Changing a nanobody against a Paenibacillaceae peptidase A2 domain-containing protein

The nanobody covers a surface of strands and loops on its target, a peptidase A2 domain-containing protein from Paenibacillaceae. That surface combines exposed leucines and isoleucines, a glycine-rich strand, aromatic rings and acidic side chains. All structures here are computed, and each verdict on binding is a prediction drawn from them, not a measurement.

Target sequence: MRIQIQNGLPIVSMTLKQDQKSIHLTNVLFDTGCAATVFDTDLLSRIGIQIDFMNGKAKRMYGIGGTSEICYEQIIPNLKIDTIQFTSFPIQLGSIQEPYGFDGILGIDFMLRAKLKADFESLQIFYSS

Starting nanobody: QVQLVESGGGLVQAGGSLRLSCAASGIFFPLFLVAWYRQDPGKQRALVARIRPLGKTYYDDSVKGRFTISRDNAKNTVHLQMNSLKPEDTAVYYCNAGYPPRDLNYWGQGTQVTVSS

Predicted structure:
Amino acid sequence: MRIQIQNGLPIVSMTLKQDQKSIHLTNVLFDTGCAATVFDTDLLSRIGIQIDFMNGKAKRMYGIGGTSEICYEQIIPNLKIDTIQFTSFPIQLGSIQEPYGFDGILGIDFMLRAKLKADFESLQIFYSS
Amino acid sequence: QVQLVESGGGLVQAGGSLRLSCAASGIFFPLFLVAWYRQDPGKQRALVARIRPLGKTYYDDSVKGRFTISRDNAKNTVHLQMNSLKPEDTAVYYCNAGYPPRDLNYWGQGTQVTVSS
Repeated sequence: MRIQIQNGLPIVSMTLKQDQKSIHLTNVLFDTGCAATVFDTDLLSRIGIQIDFMNGKAKRMYGIGGTSEICYEQIIPNLKIDTIQFTSFPIQLGSIQEPYGFDGILGIDFMLRAKLKADFESLQIFYSS
Repeated sequence: QVQLVESGGGLVQAGGSLRLSCAASGIFFPLFLVAWYRQDPGKQRALVARIRPLGKTYYDDSVKGRFTISRDNAKNTVHLQMNSLKPEDTAVYYCNAGYPPRDLNYWGQGTQVTVSS
């Protein structure tokens, strides 16, 4: 992954693939201060990842101005992110692209699971060998 | 400690202009969605305008074409340029900064805008 600094923020691009469908996300925030990874609900629906209202866990997320929004935490089987294959990975789906402009937010849970090394000198993200 | 401090409110004749400012301290300002809300007595705060971390703006229909939100990340400020003011624009205006993925949400103390007919 390459890091682009946009308005002082570390932004990454990535390709998500499931079941022969793929989407390229260009506005993903790299945020070590966020405990959980979230992707935009509508964007992930384009590759067949839907909110599982029956088996997903609803979580209340307070939006700007104190309004509440619901996001859903669910396990996505066999999700590929760039070159990384996950047999199962819990992610949150939420409406974030429209209000915030991010396609997703990579939290520390993803970074630990993927064993990432971020190099801000070269503006690249690597796996640990 | 986090502070949001509004300024630029006051009394103005209908058809006039005001520029509201919000100065932020104690946050990493570029990360935040920043907005102006208004509050009428006995009502909940209502969104007037917001500006995303990457700069895209949103306006309530009642203010489109009259108000402009902008941000200066180098100065940690957000502004609301209020043109063609109407008596209906009279309210307390609040600056809000939020980043829900970390459960962060901050409010200013508010600034009064009064538009006389």

Numbering runs sequentially along each chain, not by an antibody scheme. Every change is in the nanobody's binding loops, CDR1 to CDR3. Each mutant is built on and compared with the current lead, initially the starting nanobody.

Tighter or looser binding after Leu33 to Ile, Arg52 to Lys, Pro53 to Glu and Gly55 to Tyr?

Prediction: Much looser. In the current lead, Leu33 of CDR1 and Arg52 and Pro53 of CDR2 all rest against target Tyr100, and Arg52 forms a salt bridge with target Glu98. The mutant has no reliable pose. Disturbed packing is plausible, but no single change can be blamed.

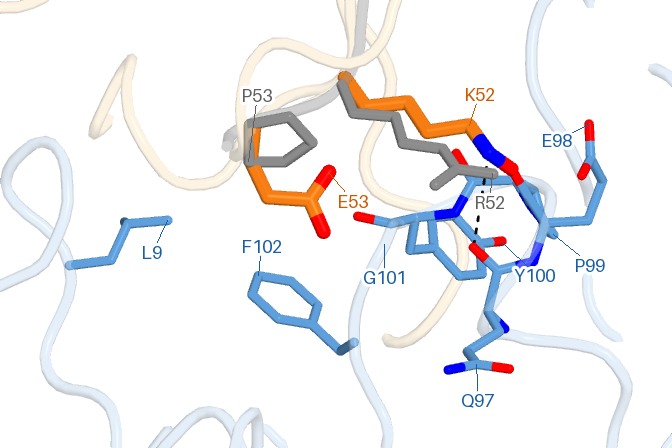
Arg52 to Lys and Pro53 to Glu, with old side chains gray, new ones orange and target residues, including Glu98 and Tyr100, blue. In every panel, a dashed line is a polar contact in that particular model; some don't hold up in repeat predictions, and the text doesn't count them.

Does Arg102 to Glu make this nanobody a weaker binder?

Prediction: Yes, far weaker. Arg102 in CDR3 forms a salt bridge with target Asp31 and lies against target Gly33. The mutant cannot be placed confidently, but reversing the charge probably turns attraction into repulsion.

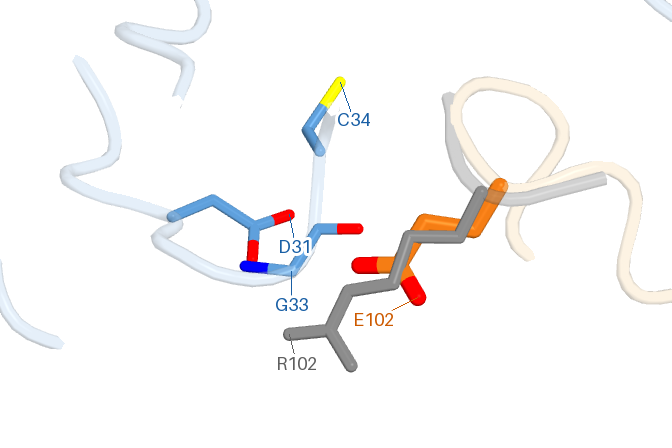
Arg102 to Glu, with target Asp31, Gly33 and Cys34.

Before Arg52 to Tyr and Gly55 to Val go on the order sheet, do they hurt binding?

Prediction: Yes, binding suffers. Tyrosine cannot reproduce arginine's salt bridge to target Glu98, and valine adds bulk where Gly55 grazes target Asn7. Without a dependable pose, either could be responsible.

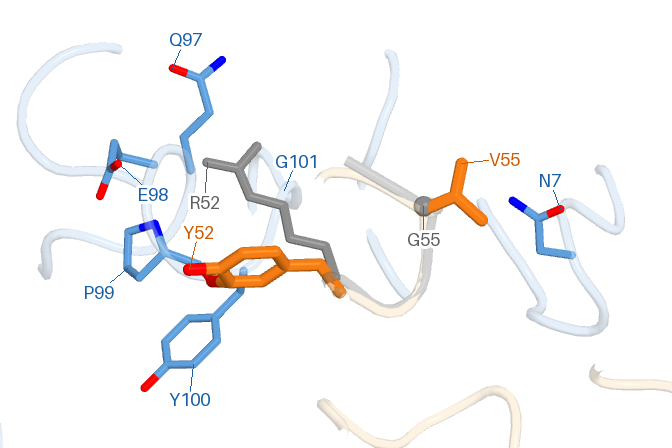
Arg52 to Tyr and Gly55 to Val, with target Asn7 and Glu98.

Tighter or looser after Phe28 to Thr and Pro53 to Leu?

Prediction: Much looser. Phe28 in CDR1 covers target Leu9, while Pro53 meets the target's Tyr100 and Phe102 rings. Threonine offers less hydrophobic surface and leucine lacks proline's rigidity, though the mutant's uncertain placement leaves both explanations tentative.

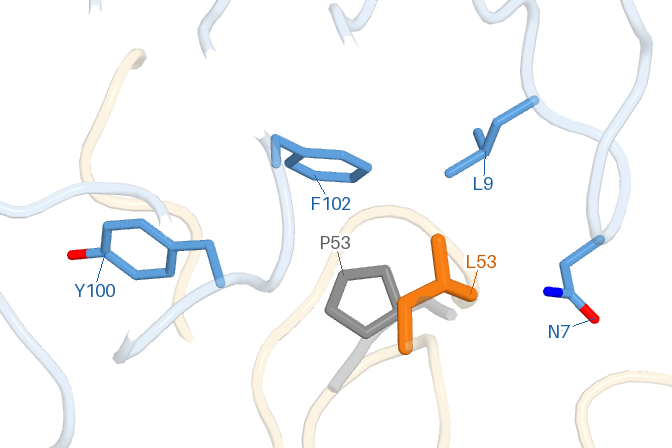
Pro53 to Leu, with target Asn7, Tyr100 and Phe102.

Do Pro100 to Ala and Pro101 to Met weaken binding?

Prediction: No, they strengthen it. In CDR3, Ala100 gives up proline's packing against target Gly63 and Ile64, but its backbone hydrogen-bonds to target Tyr100. Met101 keeps the contact with target Ile105 and also reaches target Met61 and Tyr100. A freer backbone and a longer hydrophobic side chain may help the loop settle. Both changes enter the current lead.

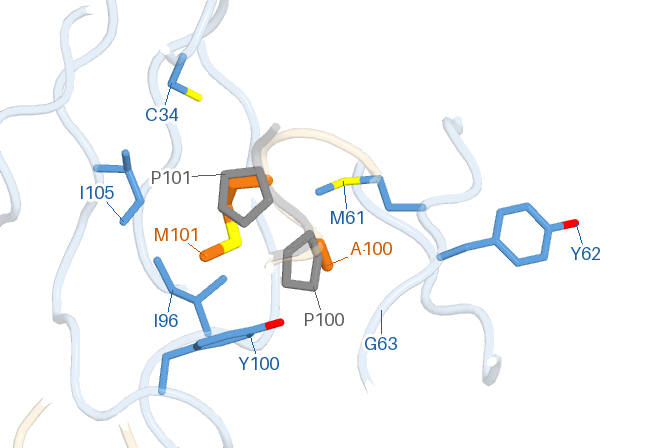
Pro100 to Ala and Pro101 to Met, with target Met61, Tyr100 and Ile105.

Before ordering Phe28 to Ser with Asp103 to Tyr, should we expect harm to binding?

Prediction: Yes, severe harm. The changes remove the ring against target Leu9 and the CDR3 carboxylate that hydrogen-bonds to the backbone of target Tyr62. No trustworthy pose emerges, and their effects cannot be separated.

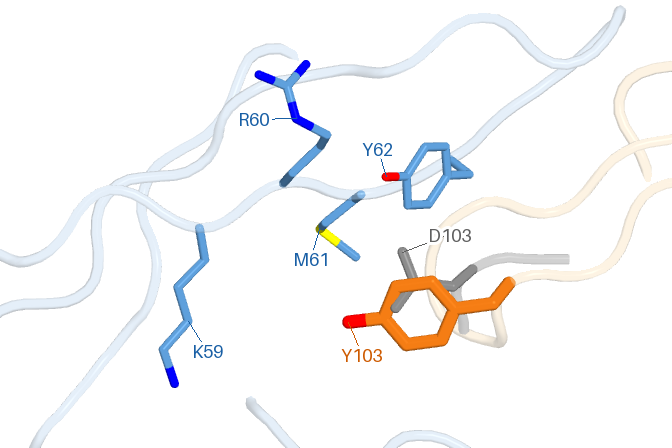
Asp103 to Tyr, with target Met61 and Tyr62.

Tighter or looser after Arg50 to Lys, Arg52 to Ile, Pro53 to Val and Ala100 to Thr?

Prediction: Much looser. Both CDR2 arginines engage target Glu98, while Pro53 and Ala100 touch target Tyr100. Side chains branched close to the backbone may fit poorly here, but the new contacts are unresolved.

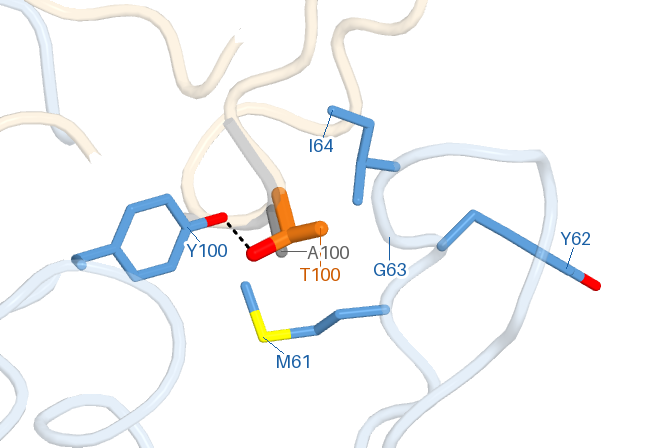
Ala100 to Thr, with target Met61 and Tyr100.

Do Leu31 to Met, Val34 to Met, Leu54 to Asn and Arg102 to His make a weaker binder?

Prediction: Yes, far weaker. Leu31 sits on target Leu9 and Leu54 on target Phe102, while Val34 only brushes target Ile64. The mutant's pose is uncertain. Polar asparagine probably suits the ring poorly, and mostly uncharged histidine is unlikely to preserve the salt bridge to target Asp31.

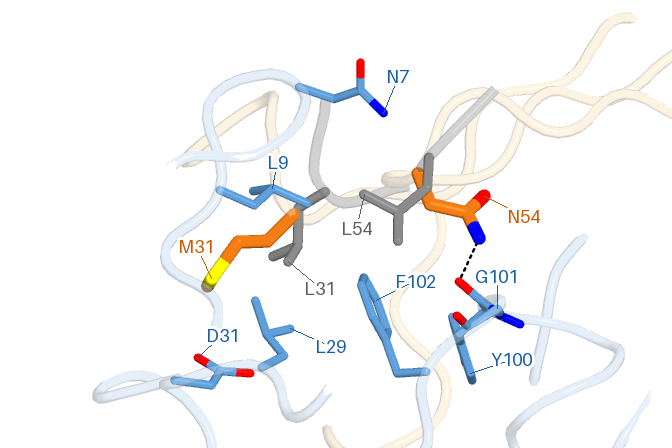
Leu54 to Asn and Leu31 to Met, with target Leu9 and Phe102.

Before Arg52 to Asn goes on the order sheet, does it hurt binding?

Prediction: No, it actually helps. Arginine stretches along target Glu98 to Gly101, whereas asparagine retains only target Tyr100. Elsewhere, binder Leu54 gains packing against target Gly101, and binder Asn105 hydrogen-bonds to the backbone of target Gly66. The smaller residue may let the nanobody seat better. Asn52 joins the current lead.

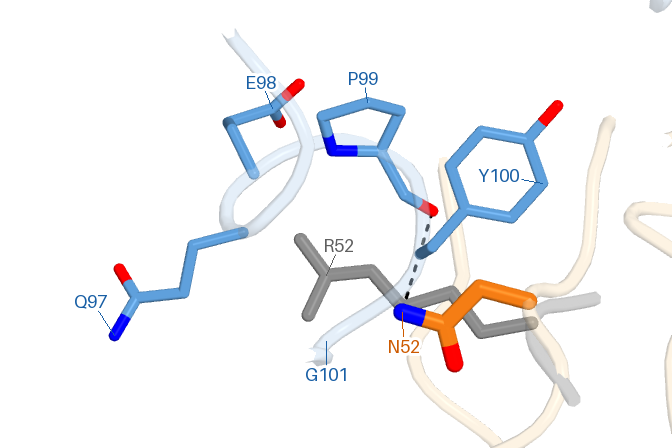
Arg52 to Asn, with target Glu98, Pro99 and Tyr100.

Tighter or looser after Pro53 to Ser, Tyr58 to Asn, Tyr99 to Arg and Asp103 to Asn?

Prediction: Looser. Arg99 in CDR3 turns a hydrogen bond with target Asp31 into a salt bridge, Asn103 keeps the bond to target Tyr62, and Asn58 hardly reaches the target. However, binder positions 53, 99, 100 and 101 each lose an interaction with target Tyr100, which may outweigh the gain.

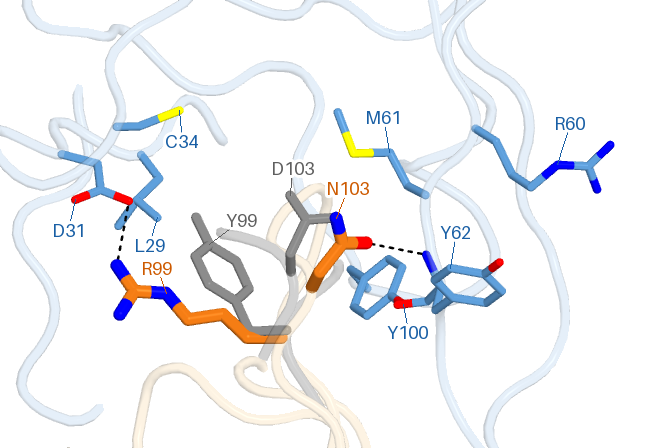
Tyr99 to Arg and Asp103 to Asn, with target Asp31, Tyr62 and Tyr100.

Does Gly98 to Val make a weaker binder?

Prediction: No, binding is essentially unchanged. This CDR3 glycine only skims the surface. Valine leans on target Tyr62, and its backbone hydrogen-bonds to target Tyr100. Losses elsewhere, including binder Asp103's bond to target Tyr62, apparently offset this. The current lead stands.

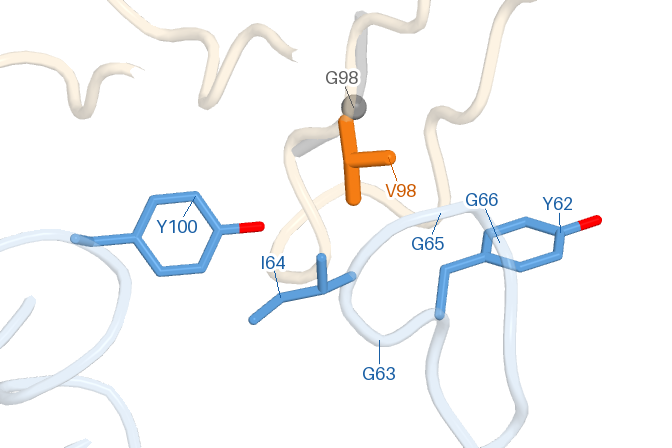
Gly98 to Val, with target Tyr62, Ile64 and Tyr100.

Before ordering Arg50 to Gly with Gly98 to Ala, should we expect binding to suffer?

Prediction: Yes, badly. Gly50 cannot keep the salt bridge to target Glu98, and Ala98 adds almost no contact. Binder Lys56 pairs with that glutamate instead, seemingly without making up the loss. Removing the arginine is the likelier cause, though it is not tested alone.

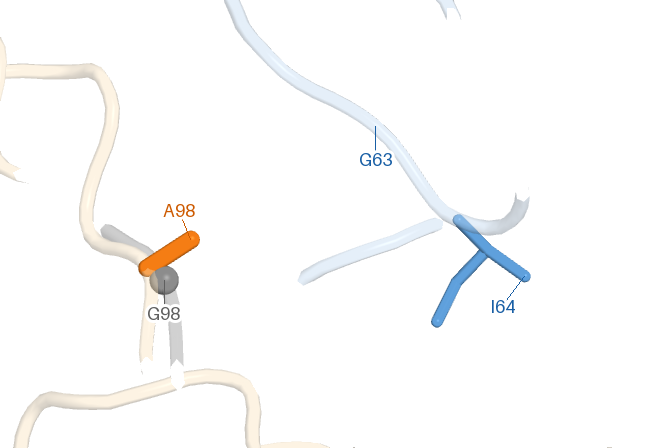
Gly98 to Ala, with target Gly63 and Ile64.

Tighter or looser after Arg102 to Lys?

Prediction: Looser. Lysine keeps the positive charge and hydrogen-bonds to the backbone of target Gly33, but the salt bridge to target Asp31 disappears. Charge alone seems insufficient here without arginine's reach and forked tip.

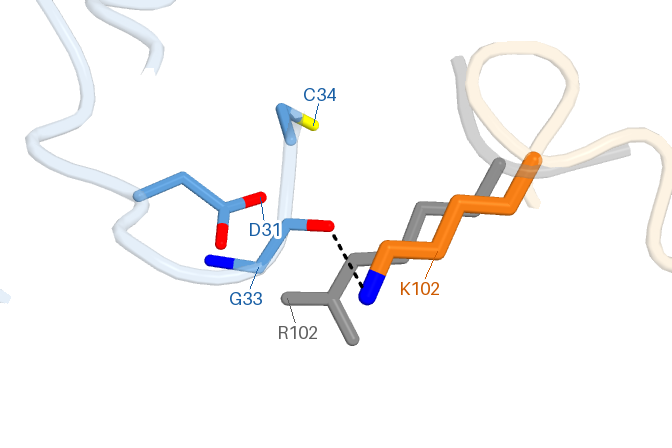
Arg102 to Lys, with target Asp31, Gly33 and Cys34.

Do Phe28 to Ile, Leu31 to Tyr, Tyr99 to Arg and Arg102 to Lys weaken binding?

Prediction: No, they strengthen it. Lys102 again trades target Asp31 for the backbone of target Gly33, but now Arg99 supplies the salt bridge. Ile28 lets go of target Leu9, while the larger Tyr31 spans target Leu9 and Leu29. Such compensation may explain why Arg99 and Lys102, each previously in a losing mutant, are accommodated together. All four changes enter the current lead, with none individually credited.

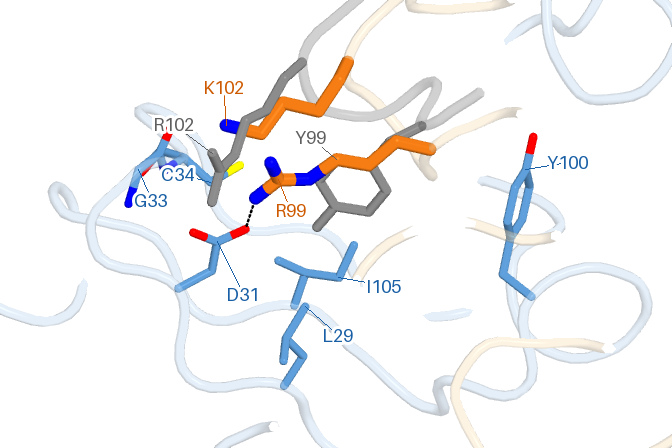
Tyr99 to Arg and Arg102 to Lys, with target Asp31, Gly33 and Cys34.

Before Gly98 to Val and Asp103 to Gly go on the order sheet, do they hurt binding?

Prediction: No, they help. Val98 replaces glancing contact with packing against target Gly63, Ile64 and Tyr100. Gly103 surrenders aspartate's hold on target Met61 and Tyr62, while binder Met101 gains a backbone hydrogen bond to target Glu69. Glycine's flexibility may help valine fit, although the lead has also changed since valine alone was neutral. Both changes are carried forward.

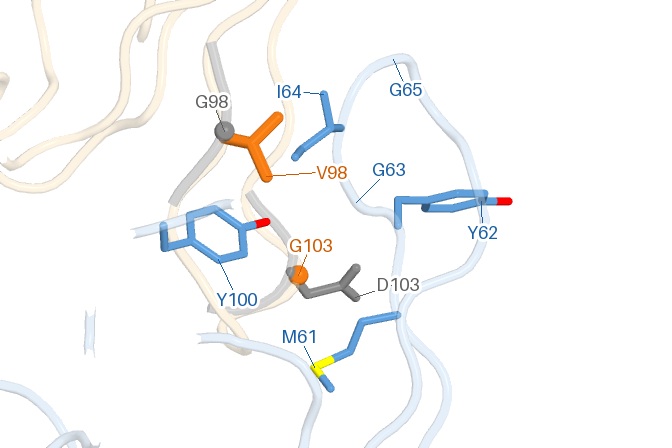
Gly98 to Val and Asp103 to Gly, with target Tyr62, Ile64 and Tyr100.

Tighter or looser after Pro30 to Val and Leu54 to Ala?

Prediction: Much looser. Val30 preserves proline's contact with target Leu9. Ala54, however, loses leucine's packing against target Ile11, Asn27, Gly101 and Phe102, and its backbone bond to target Asn7. Uncovering that patch is the likelier cause.

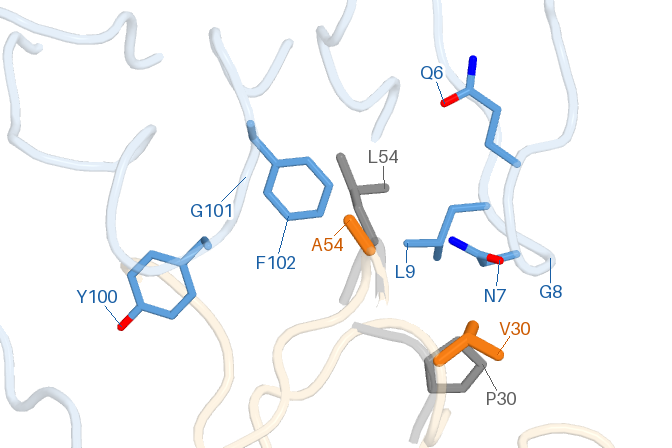
Leu54 to Ala and Pro30 to Val, with target Asn7, Leu9 and Phe102.

The best design overall carries Ile28, Tyr31, Asn52, Val98, Arg99, Ala100, Met101, Lys102 and Gly103. Its interface is confidently modelled, and it is predicted to bind far better than the start.

Final nanobody: QVQLVESGGGLVQAGGSLRLSCAASGIIFPYFLVAWYRQDPGKQRALVARINPLGKTYYDDSVKGRFTISRDNAKNTVHLQMNSLKPEDTAVYYCNAVRAMKGLNYWGQGTQVTVSS

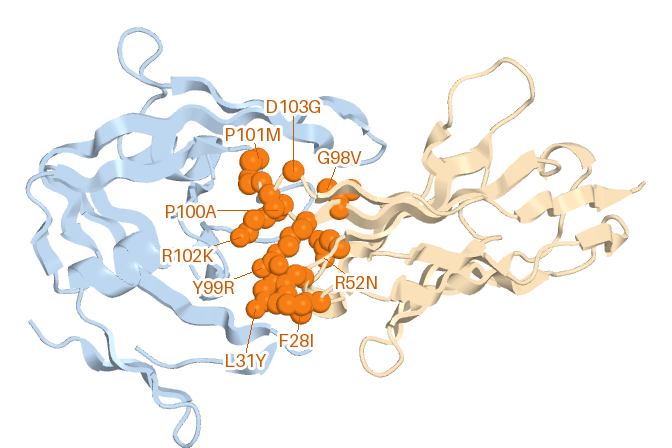
The final complex, with the target pale blue, the nanobody pale orange and side chains differing from the start as orange spheres.

Against this target, the predictions favor an arginine for each of two acidic residues: binder position 50 for target Glu98, and 99 or 102 for target Asp31. They also favor covering hydrophobic patches, with binder Pro30 and Tyr31 on target Leu9, binder Leu33, Pro53, Val98 and Ala100 around target Tyr100, binder Leu54 on target Ile11 and Phe102, and binder Met101 reaching target Val38 and Ile96. A compact asparagine suits binder position 52, while framework Tyr37, Asn96 and Trp107 hold target Gly65.

The predictions argue against an acid at binder position 102, or lysine there without another partner for target Asp31. Every mutant replacing binder Arg50, Pro53 or Leu54 also fares worse, so these are best retained, although each is only ever changed alongside other residues.